# Fitting a Helical Minibinder to an ArsR-Type Protein

The site on this bacterial HTH arsR-type domain-containing protein posed a problem of mixed chemistry. Its helices displayed aromatic and aliphatic side chains, which favor burial, beside acidic and basic ones, which resist losing water unless offered a polar partner. A 77-residue minibinder had to accommodate both. All structures and binding effects described here were computed, and none was measured.

Target sequence: MATNAKYWTALGDPTRRTIFELLVDRPSSVSGLANVLPVTRPAVSQHLKVLKDAGLVADTRSGKERIYRIDPDGLAAFRAEIDQFWVKTLAAYTQIVEQPTEDET

Starting binder sequence: RKKRRKEIVKKVKIALKILFRFFRSGFMSAEEVEKFVKQAKKFIELIKEEEDEDDDDDEEDIEELLELIERLLRALR

Predicted starting complex, target first:
Amino acid sequence: MATNAKYWTALGDPTRRTIFELLVDRPSSVSGLANVLPVTRPAVSQHLKVLKDAGLVADTRSGKERIYRIDPDGLAAFRAEIDQFWVKTLAAYTQIVEQPTEDET
Amino acid sequence: RKKRRKEIVKKVKIALKILFRFFRSGFMSAEEVEKFVKQAKKFIELIKEEEDEDDDDDEEDIEELLELIERLLRALR
């Protein structure tokens, strides 16, 4: 069973999750994020690298700064993963616990 | 079984936290959020039915899940 565990791992760290949530609201630079979070600029940059490697964020140059934003493909994939989570994971868990049968006619 | 349940709980907590932000930012509809909450409540009921193993960890997980759901429900109003 193939899953996109990278999204769940990348969003498991509370600080990294907060950075992702801020980028859901609006694009930001490393400096912009460091100004509103109790973390250093190098730490913000490291968190952004993890999010980018997971495909959740992307960056572009805007003048002398890199502007990070939600990657639309990553957003759509994570939303699909959440939807599939219930279909694949929870339904399988329910089947193990309850073991419903449809042998009756 | 315990390890699979804990992994599922971790993912549900993450999803509930992110769905709050997706809804607030316009990336998900109230209907989509309500569907997820309904499934999360169903999962909580399943955990409660299995509580006879080691109940301390499950009770803390259930409490946190319920708090996250309540936050989402308040946001839907």
């Amino acid at each position: 069973m193939a899953t996109n565990a990278k999204y769940w791992t990348a969003l498991g760290d509370p600080t990294r999750r907060t950075i992702f949530e801020l980028l859901v609201d609006r694009p930001s630079s490393v400096s912009g994020l460091a100004n509103v979070l109790p973390v250093t600029r190098p730490a913000v940059s490291q968190h952004l690298k993890v999010l980018k490697d997971a495909g959740l964020v992307a960056d572009t140059r805007s003048g002398k700064e890199r502007i990070y934003r939600i990657d639309p493909d990553g957003l759509a994939a994570f939303r699909a993963e959440i939807d599939q989570f219930w279909v694949k994971t929870l339904a399988a868990y329910t089947q193990i616990v309850e073991q419903p049968t449809e042998d009756e006619t | 079984r315990k390890k699979r349940r804990k992994e599922i709980v971790k993912k549900v907590k993450i999803a509930l936290k992110i769905l709050f932000r997706f809804f607030r930012s316009g990336f998900m509809s109230a209907e989509e959020v309500e569907k997820f909450v309904k499934q999360a409540k169903k999962f909580i009921e399943l955990i409660k039915e299995e509580e006879d193993e080691d109940d301390d960890d499950d009770e803390e997980d259930i409490e946190e899940l319920l708090e996250l759901i309540e936050r989402l429900l308040r946001a839907l109003r």

The starting design served as the initial running best, and each round was built on and compared with the running best of the time.

## Round 1

Changing binder lysine 11 to leucine was predicted to make a poorer binder. Both side chains lay against target Trp8 and Phe85, but other contacts along the first helix lapsed, including that of binder Ile14 with Trp8. Lysine's longer, flexible chain may have suited these rings better.

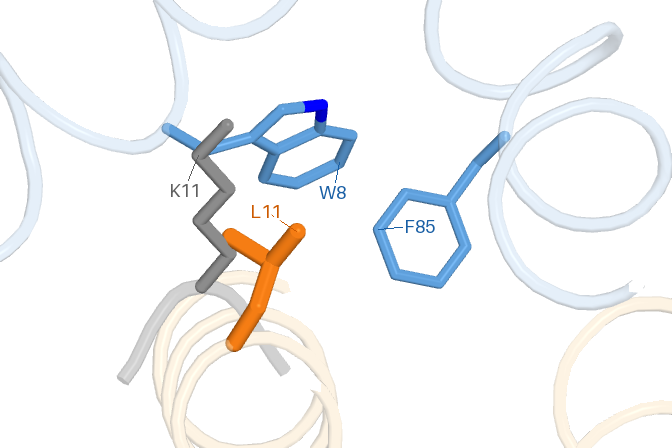
Lysine 11 to leucine beside target Trp8 and Phe85, with the old side chain gray, the new one orange and target residues blue. These views use one predicted model apiece and draw its polar contacts as dashes; the description keeps to bonds found in a majority of the models.

## Round 2

With arginine 1 changed to leucine, predicted affinity was essentially preserved. Arginine had only grazed target Ile96 from the binder's tip, whereas leucine met Tyr93, Ile96 and Val97. Added nonpolar contact at this edge apparently counted for little.

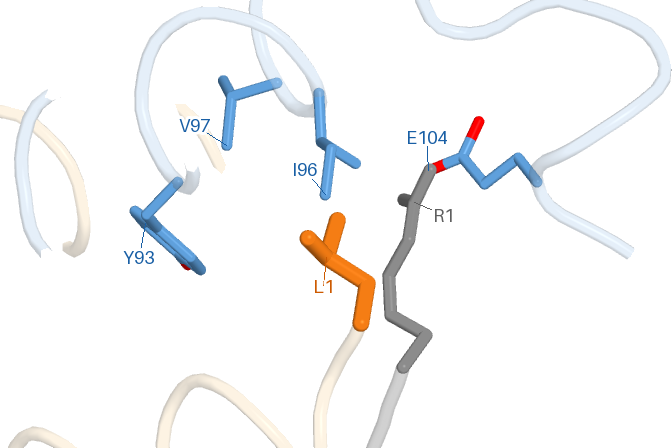
Arginine 1 to leucine, with target Tyr93, Ile96, Val97 and Glu104.

## Round 3

Arginine 1 to lysine, isoleucine 8 to tyrosine, lysine 11 to glutamate and leucine 19 to isoleucine were together computed to be negative for binding. Lys1 and Ile19 made firmer contact with target Ile96 and Ile82, respectively. However, Tyr8 traded target Phe85 and Tyr93 for Ala92, and Glu11 lost target Trp8. Reduced aromatic contact was a plausible cause, though no substitution was isolated.

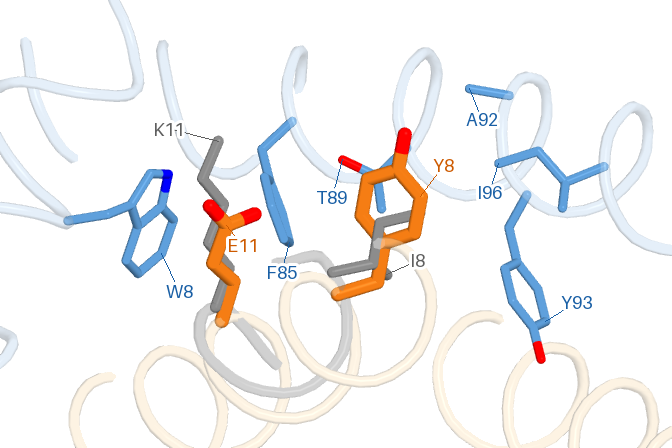
Isoleucine 8 to tyrosine and lysine 11 to glutamate, with target Trp8, Phe85, Thr89 and Tyr93.

## Round 4

According to the model, alanine 15 to tyrosine left binding about the same. Alanine in the first helix had reached only target Trp8; tyrosine added Phe78, Ile82 and Phe85. Binder Ile8 and Ile14 lost target Tyr93 and Leu11, respectively, so accommodating the ring may have offset its benefit.

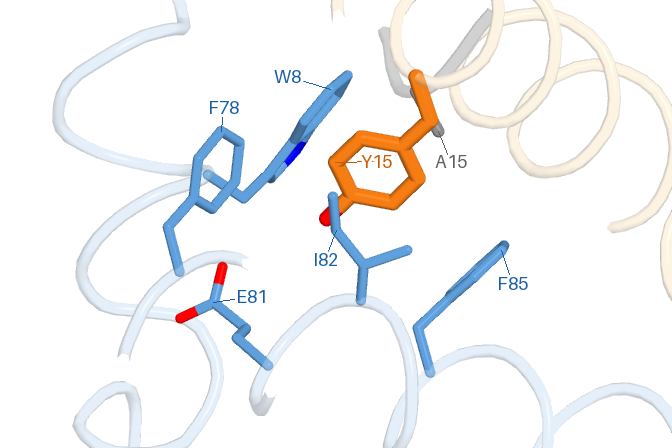
Alanine 15 to tyrosine among target Trp8, Phe78, Ile82 and Phe85.

## Round 5

For alanine 15 to lysine, the predicted verdict was a loss. Lysine touched target Trp8 and Phe85, but the binder shifted and its Lys11 left both rings. The hydrophobic patch probably could not compensate for burying a charge.

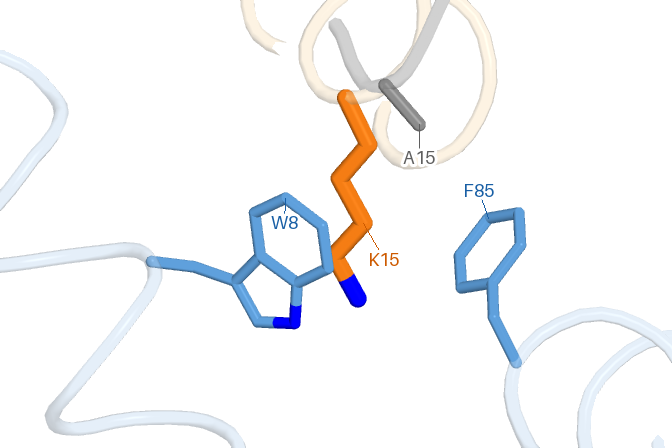
Alanine 15 to lysine near target Trp8 and Phe85, with the old binder laid onto the new pose.

## Round 6

Isoleucine 8 to alanine, lysine 11 to arginine, alanine 15 to isoleucine and glutamine 39 to asparagine together made a better predicted binder. Ala8 retained only target Phe85, Arg11 kept Trp8 and Phe85, and Asn39 in the second helix added Leu90 to Trp86. Ile15 extended from target Trp8 to Phe78 and Ile82, plausibly filling the patch without tyrosine's bulk or lysine's charge. Credit could not be divided, and all four were carried forward.

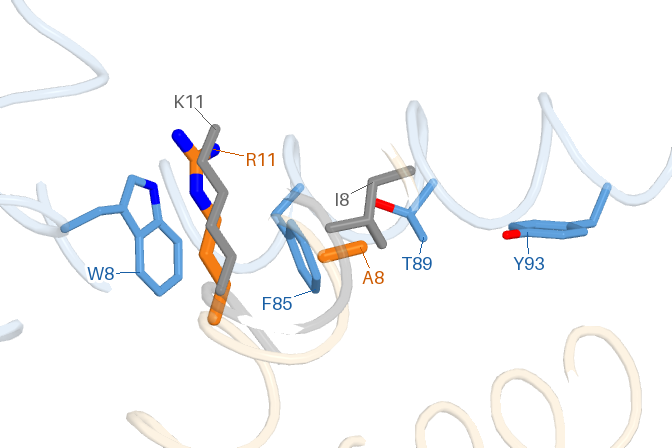
Isoleucine 8 to alanine and lysine 11 to arginine, with target Trp8, Phe85, Thr89 and Tyr93.

## Round 7

When phenylalanine 22 became leucine, predicted affinity climbed, and the substitution was kept. Both residues, late in the first helix, nestled against target Phe20, Val24 and Leu75. Elsewhere, binder Lys35 gained a salt bridge to target Asp83. The smaller side chain may have let the helices settle more favorably.

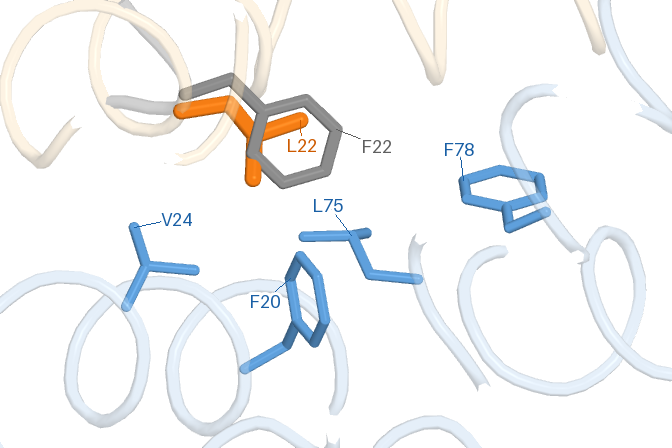
Phenylalanine 22 to leucine among target Phe20, Val24, Leu75 and Phe78.

## Round 8

The computed outcome of phenylalanine 36 to leucine was negative for binding. The ring had spanned target Ile82 and Trp86 from the second helix, while leucine reached only Trp86, and first-helix contacts rearranged. Leucine seemingly surrendered surface without supplying another kind of interaction.

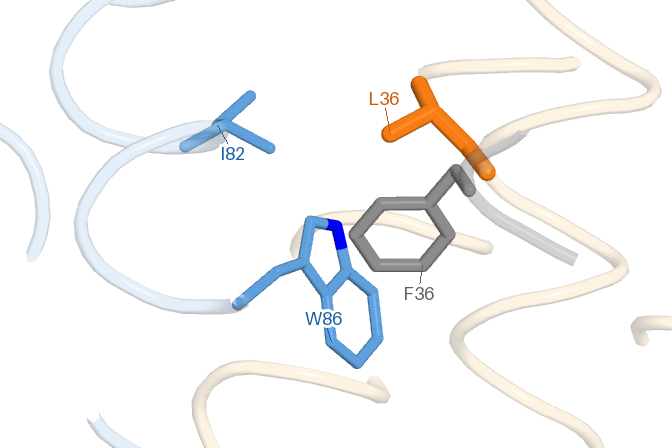
Phenylalanine 36 to leucine, with target Ile82 and Trp86.

## Round 9

In the model, arginine 21 to lysine left binding largely unaffected. Lysine preserved the salt bridge to target Asp25 and the contact with Glu21, and added Val24, though binder Leu22 lost that residue. Either cation appeared to suit this acidic rim.

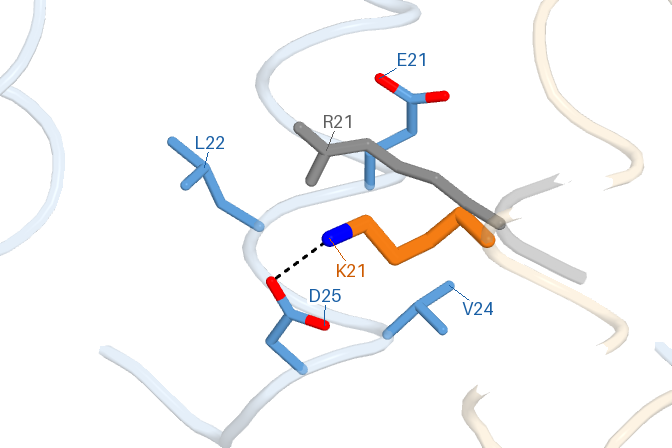
Arginine 21 to lysine, with target Glu21, Val24 and Asp25.

## Round 10

Alanine 40 to isoleucine returned a predicted loss. Both touched target Trp86, but binder Phe36 lost its contact with that ring. The branched side chain probably crowded a spot where a methyl group sufficed.

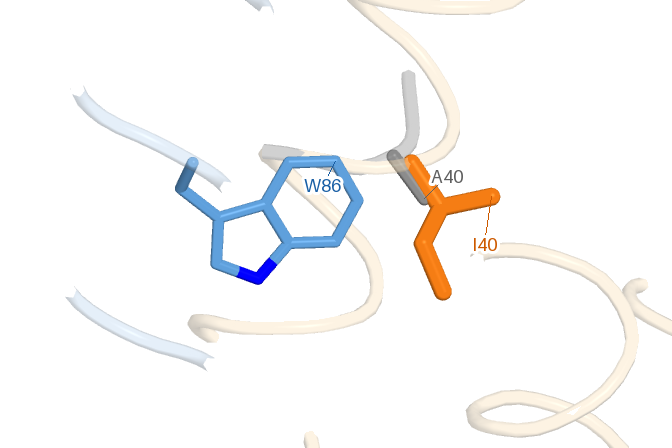
Alanine 40 to isoleucine beside target Trp86.

## Round 11

Relative to the running best, arginine 21 to lysine, phenylalanine 36 to aspartate and lysine 42 to arginine made a better predicted binder. Lys21 kept the bridge to target Asp25, and Arg42 still met Leu90. Asp36 replaced nonpolar contacts with a salt bridge to target Arg79 and a hydrogen bond to Trp86, despite nearby Asp83. Since Lys21 alone had been neutral, this polar pairing was a likely but unproven source of the gain. All three were retained.

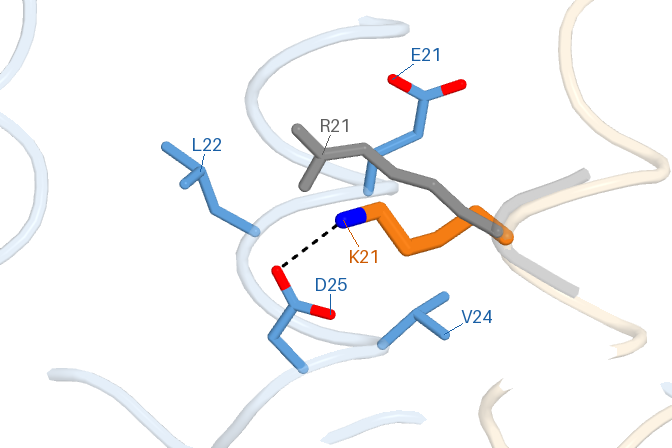
Arginine 21 to lysine beside target Glu21, Val24 and Asp25.

## Round 12

With arginine 1 changed to glutamate, predicted affinity held about level. Arginine now had no steady partner, and glutamate merely brushed target Ile96. Reversing a charge so far out apparently mattered little.

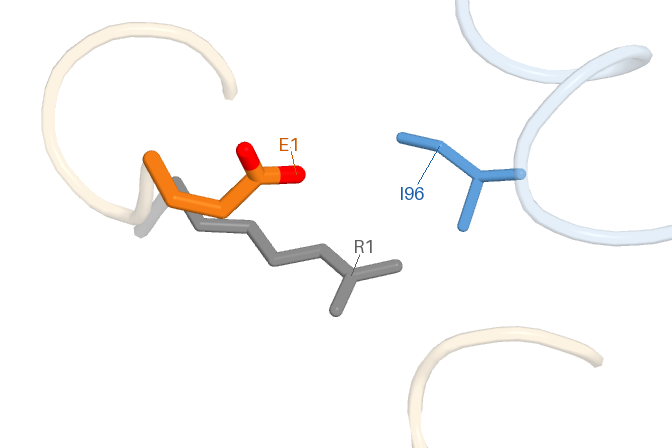
Arginine 1 to glutamate near target Ile96.

## Round 13

Valine 12 to tryptophan, lysine 21 to asparagine, lysine 35 to aspartate and glutamate 50 to methionine were computed to be strongly negative for binding. Asn21 hydrogen-bonded to target Glu21 but lost the Asp25 salt bridge, and Asp35 lost the bridge to Asp83. Trp12 brought more bulk against the same target Phe85 and Trp86, while Met50 added Ile96 and Val97 to Tyr93. Lost charge pairs and crowding could both have contributed.

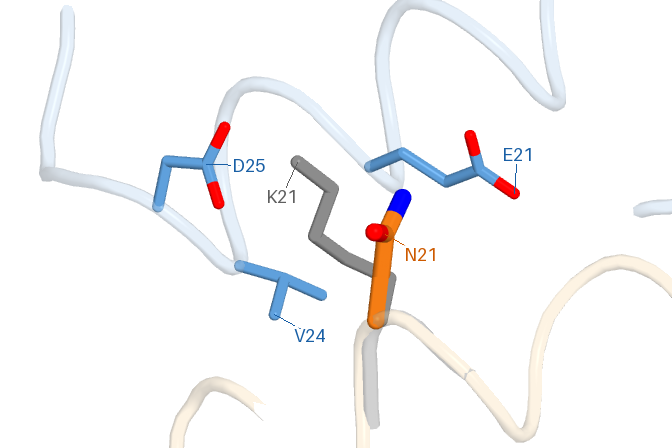
Lysine 21 to asparagine, with target Glu21, Val24 and Asp25.

## Round 14

According to the model, lysine 35 to alanine, aspartate 36 to glutamate and asparagine 39 to isoleucine together decreased binding. Ala35 gave up the bridge to target Asp83, and Ile39 lost Leu90. Glu36 kept the hydrogen bond to target Trp86 and stayed near Asp83, but lost the bridge to Arg79, which paired with binder Glu32 instead. The charge network seemed sensitive to geometry, although the effects were not separated.

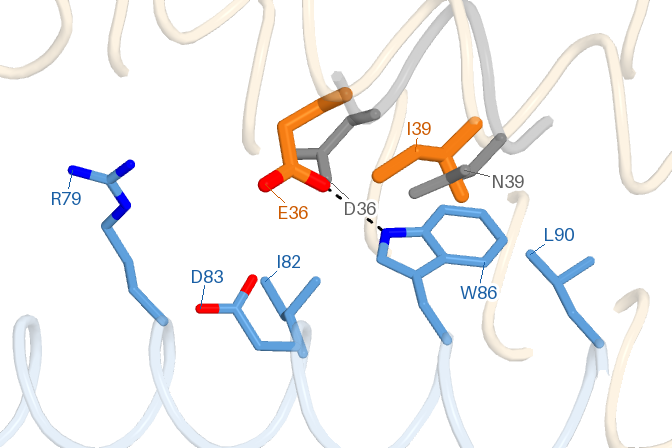
Aspartate 36 to glutamate and asparagine 39 to isoleucine, with target Arg79, Asp83, Trp86 and Leu90.

## Round 15

For arginine 1 to serine, the predicted verdict was a gain, and serine was carried forward. Neither residue touched the target steadily, so the contacts did not explain the result.

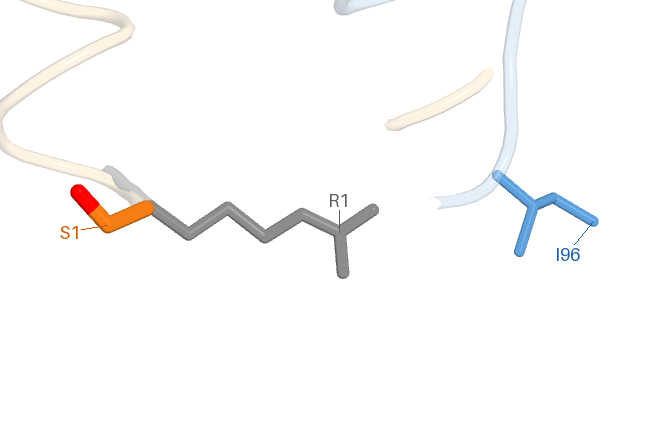
Arginine 1 to serine, with target Ile96.

## Round 16

Isoleucine 47 to methionine gave an equivalent predicted binder. Methionine loosened the second helix's contact with target Tyr93, while binder Phe43 gained Leu90, perhaps in compensation.

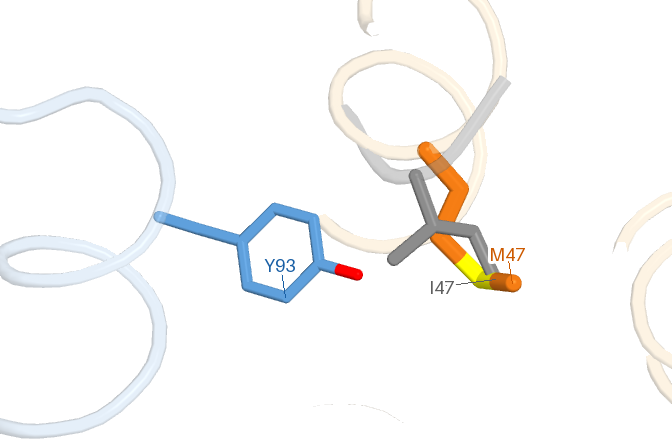
Isoleucine 47 to methionine beside target Tyr93.

## Round 17

When arginine 5 became methionine, predicted affinity was about preserved. Both rested against target Tyr93 from the first helix, although binder Ile47 lost that ring. The long side chain seemed to matter more than its charge.

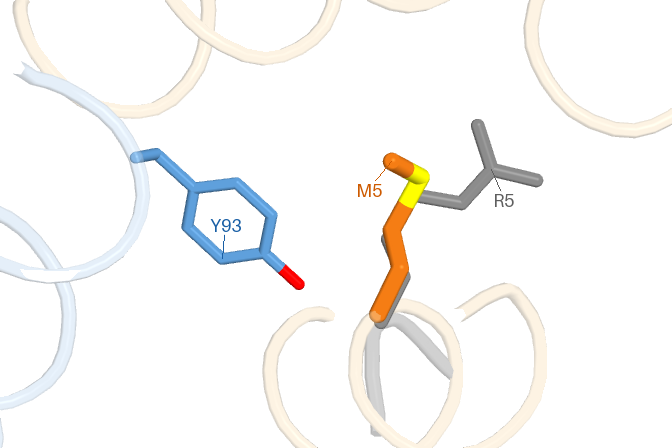
Arginine 5 to methionine beside target Tyr93.

## The Resulting Design and the Target's Preferences

The best design overall came from round 15 and combined Ser1, Ala8, Arg11, Ile15, Lys21, Leu22, Asp36, Asn39 and Arg42. It was predicted to bind far better than the starting design, with a confidently modelled interface.

Final binder sequence: SKKRRKEAVKRVKIILKILFKLFRSGFMSAEEVEKDVKNAKRFIELIKEEEDEDDDDDEEDIEELLELIERLLRALR

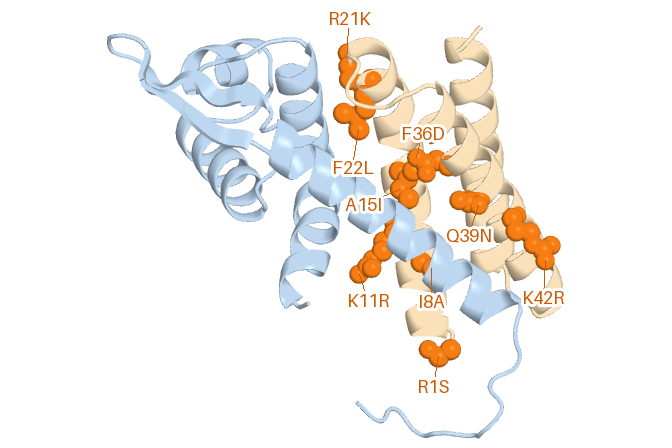
The final complex, with the target pale blue, the binder pale orange and side chains differing from the start as orange spheres.

The predictions favored a nonpolar core of moderately sized side chains. Binder Val12, Ile14, Ile15 and Ile18 covered the patch formed by target Trp8, Phe78, Ile82, Phe85 and Trp86, with a long basic residue at position 11 alongside. Leucine was preferred to phenylalanine at binder position 22, against target Phe20, Val24 and Leu75. Position 40 was better left small, and binder Phe43, Leu46 and Ile47 gathered around target Tyr93.

Around that core, the favored designs matched charges: a cation at binder position 21 for target Asp25, lysine at 35 for Asp83, and aspartate at 36 for Arg79 and Trp86. Support for these pairings came mainly from combined substitutions.

The predictions argued against burying a charge at binder position 15, placing leucine at 11 or 36, enlarging position 40 to isoleucine, or dismantling the salt bridges. Extra nonpolar contact near target Ile96 and Val97 brought no predicted benefit.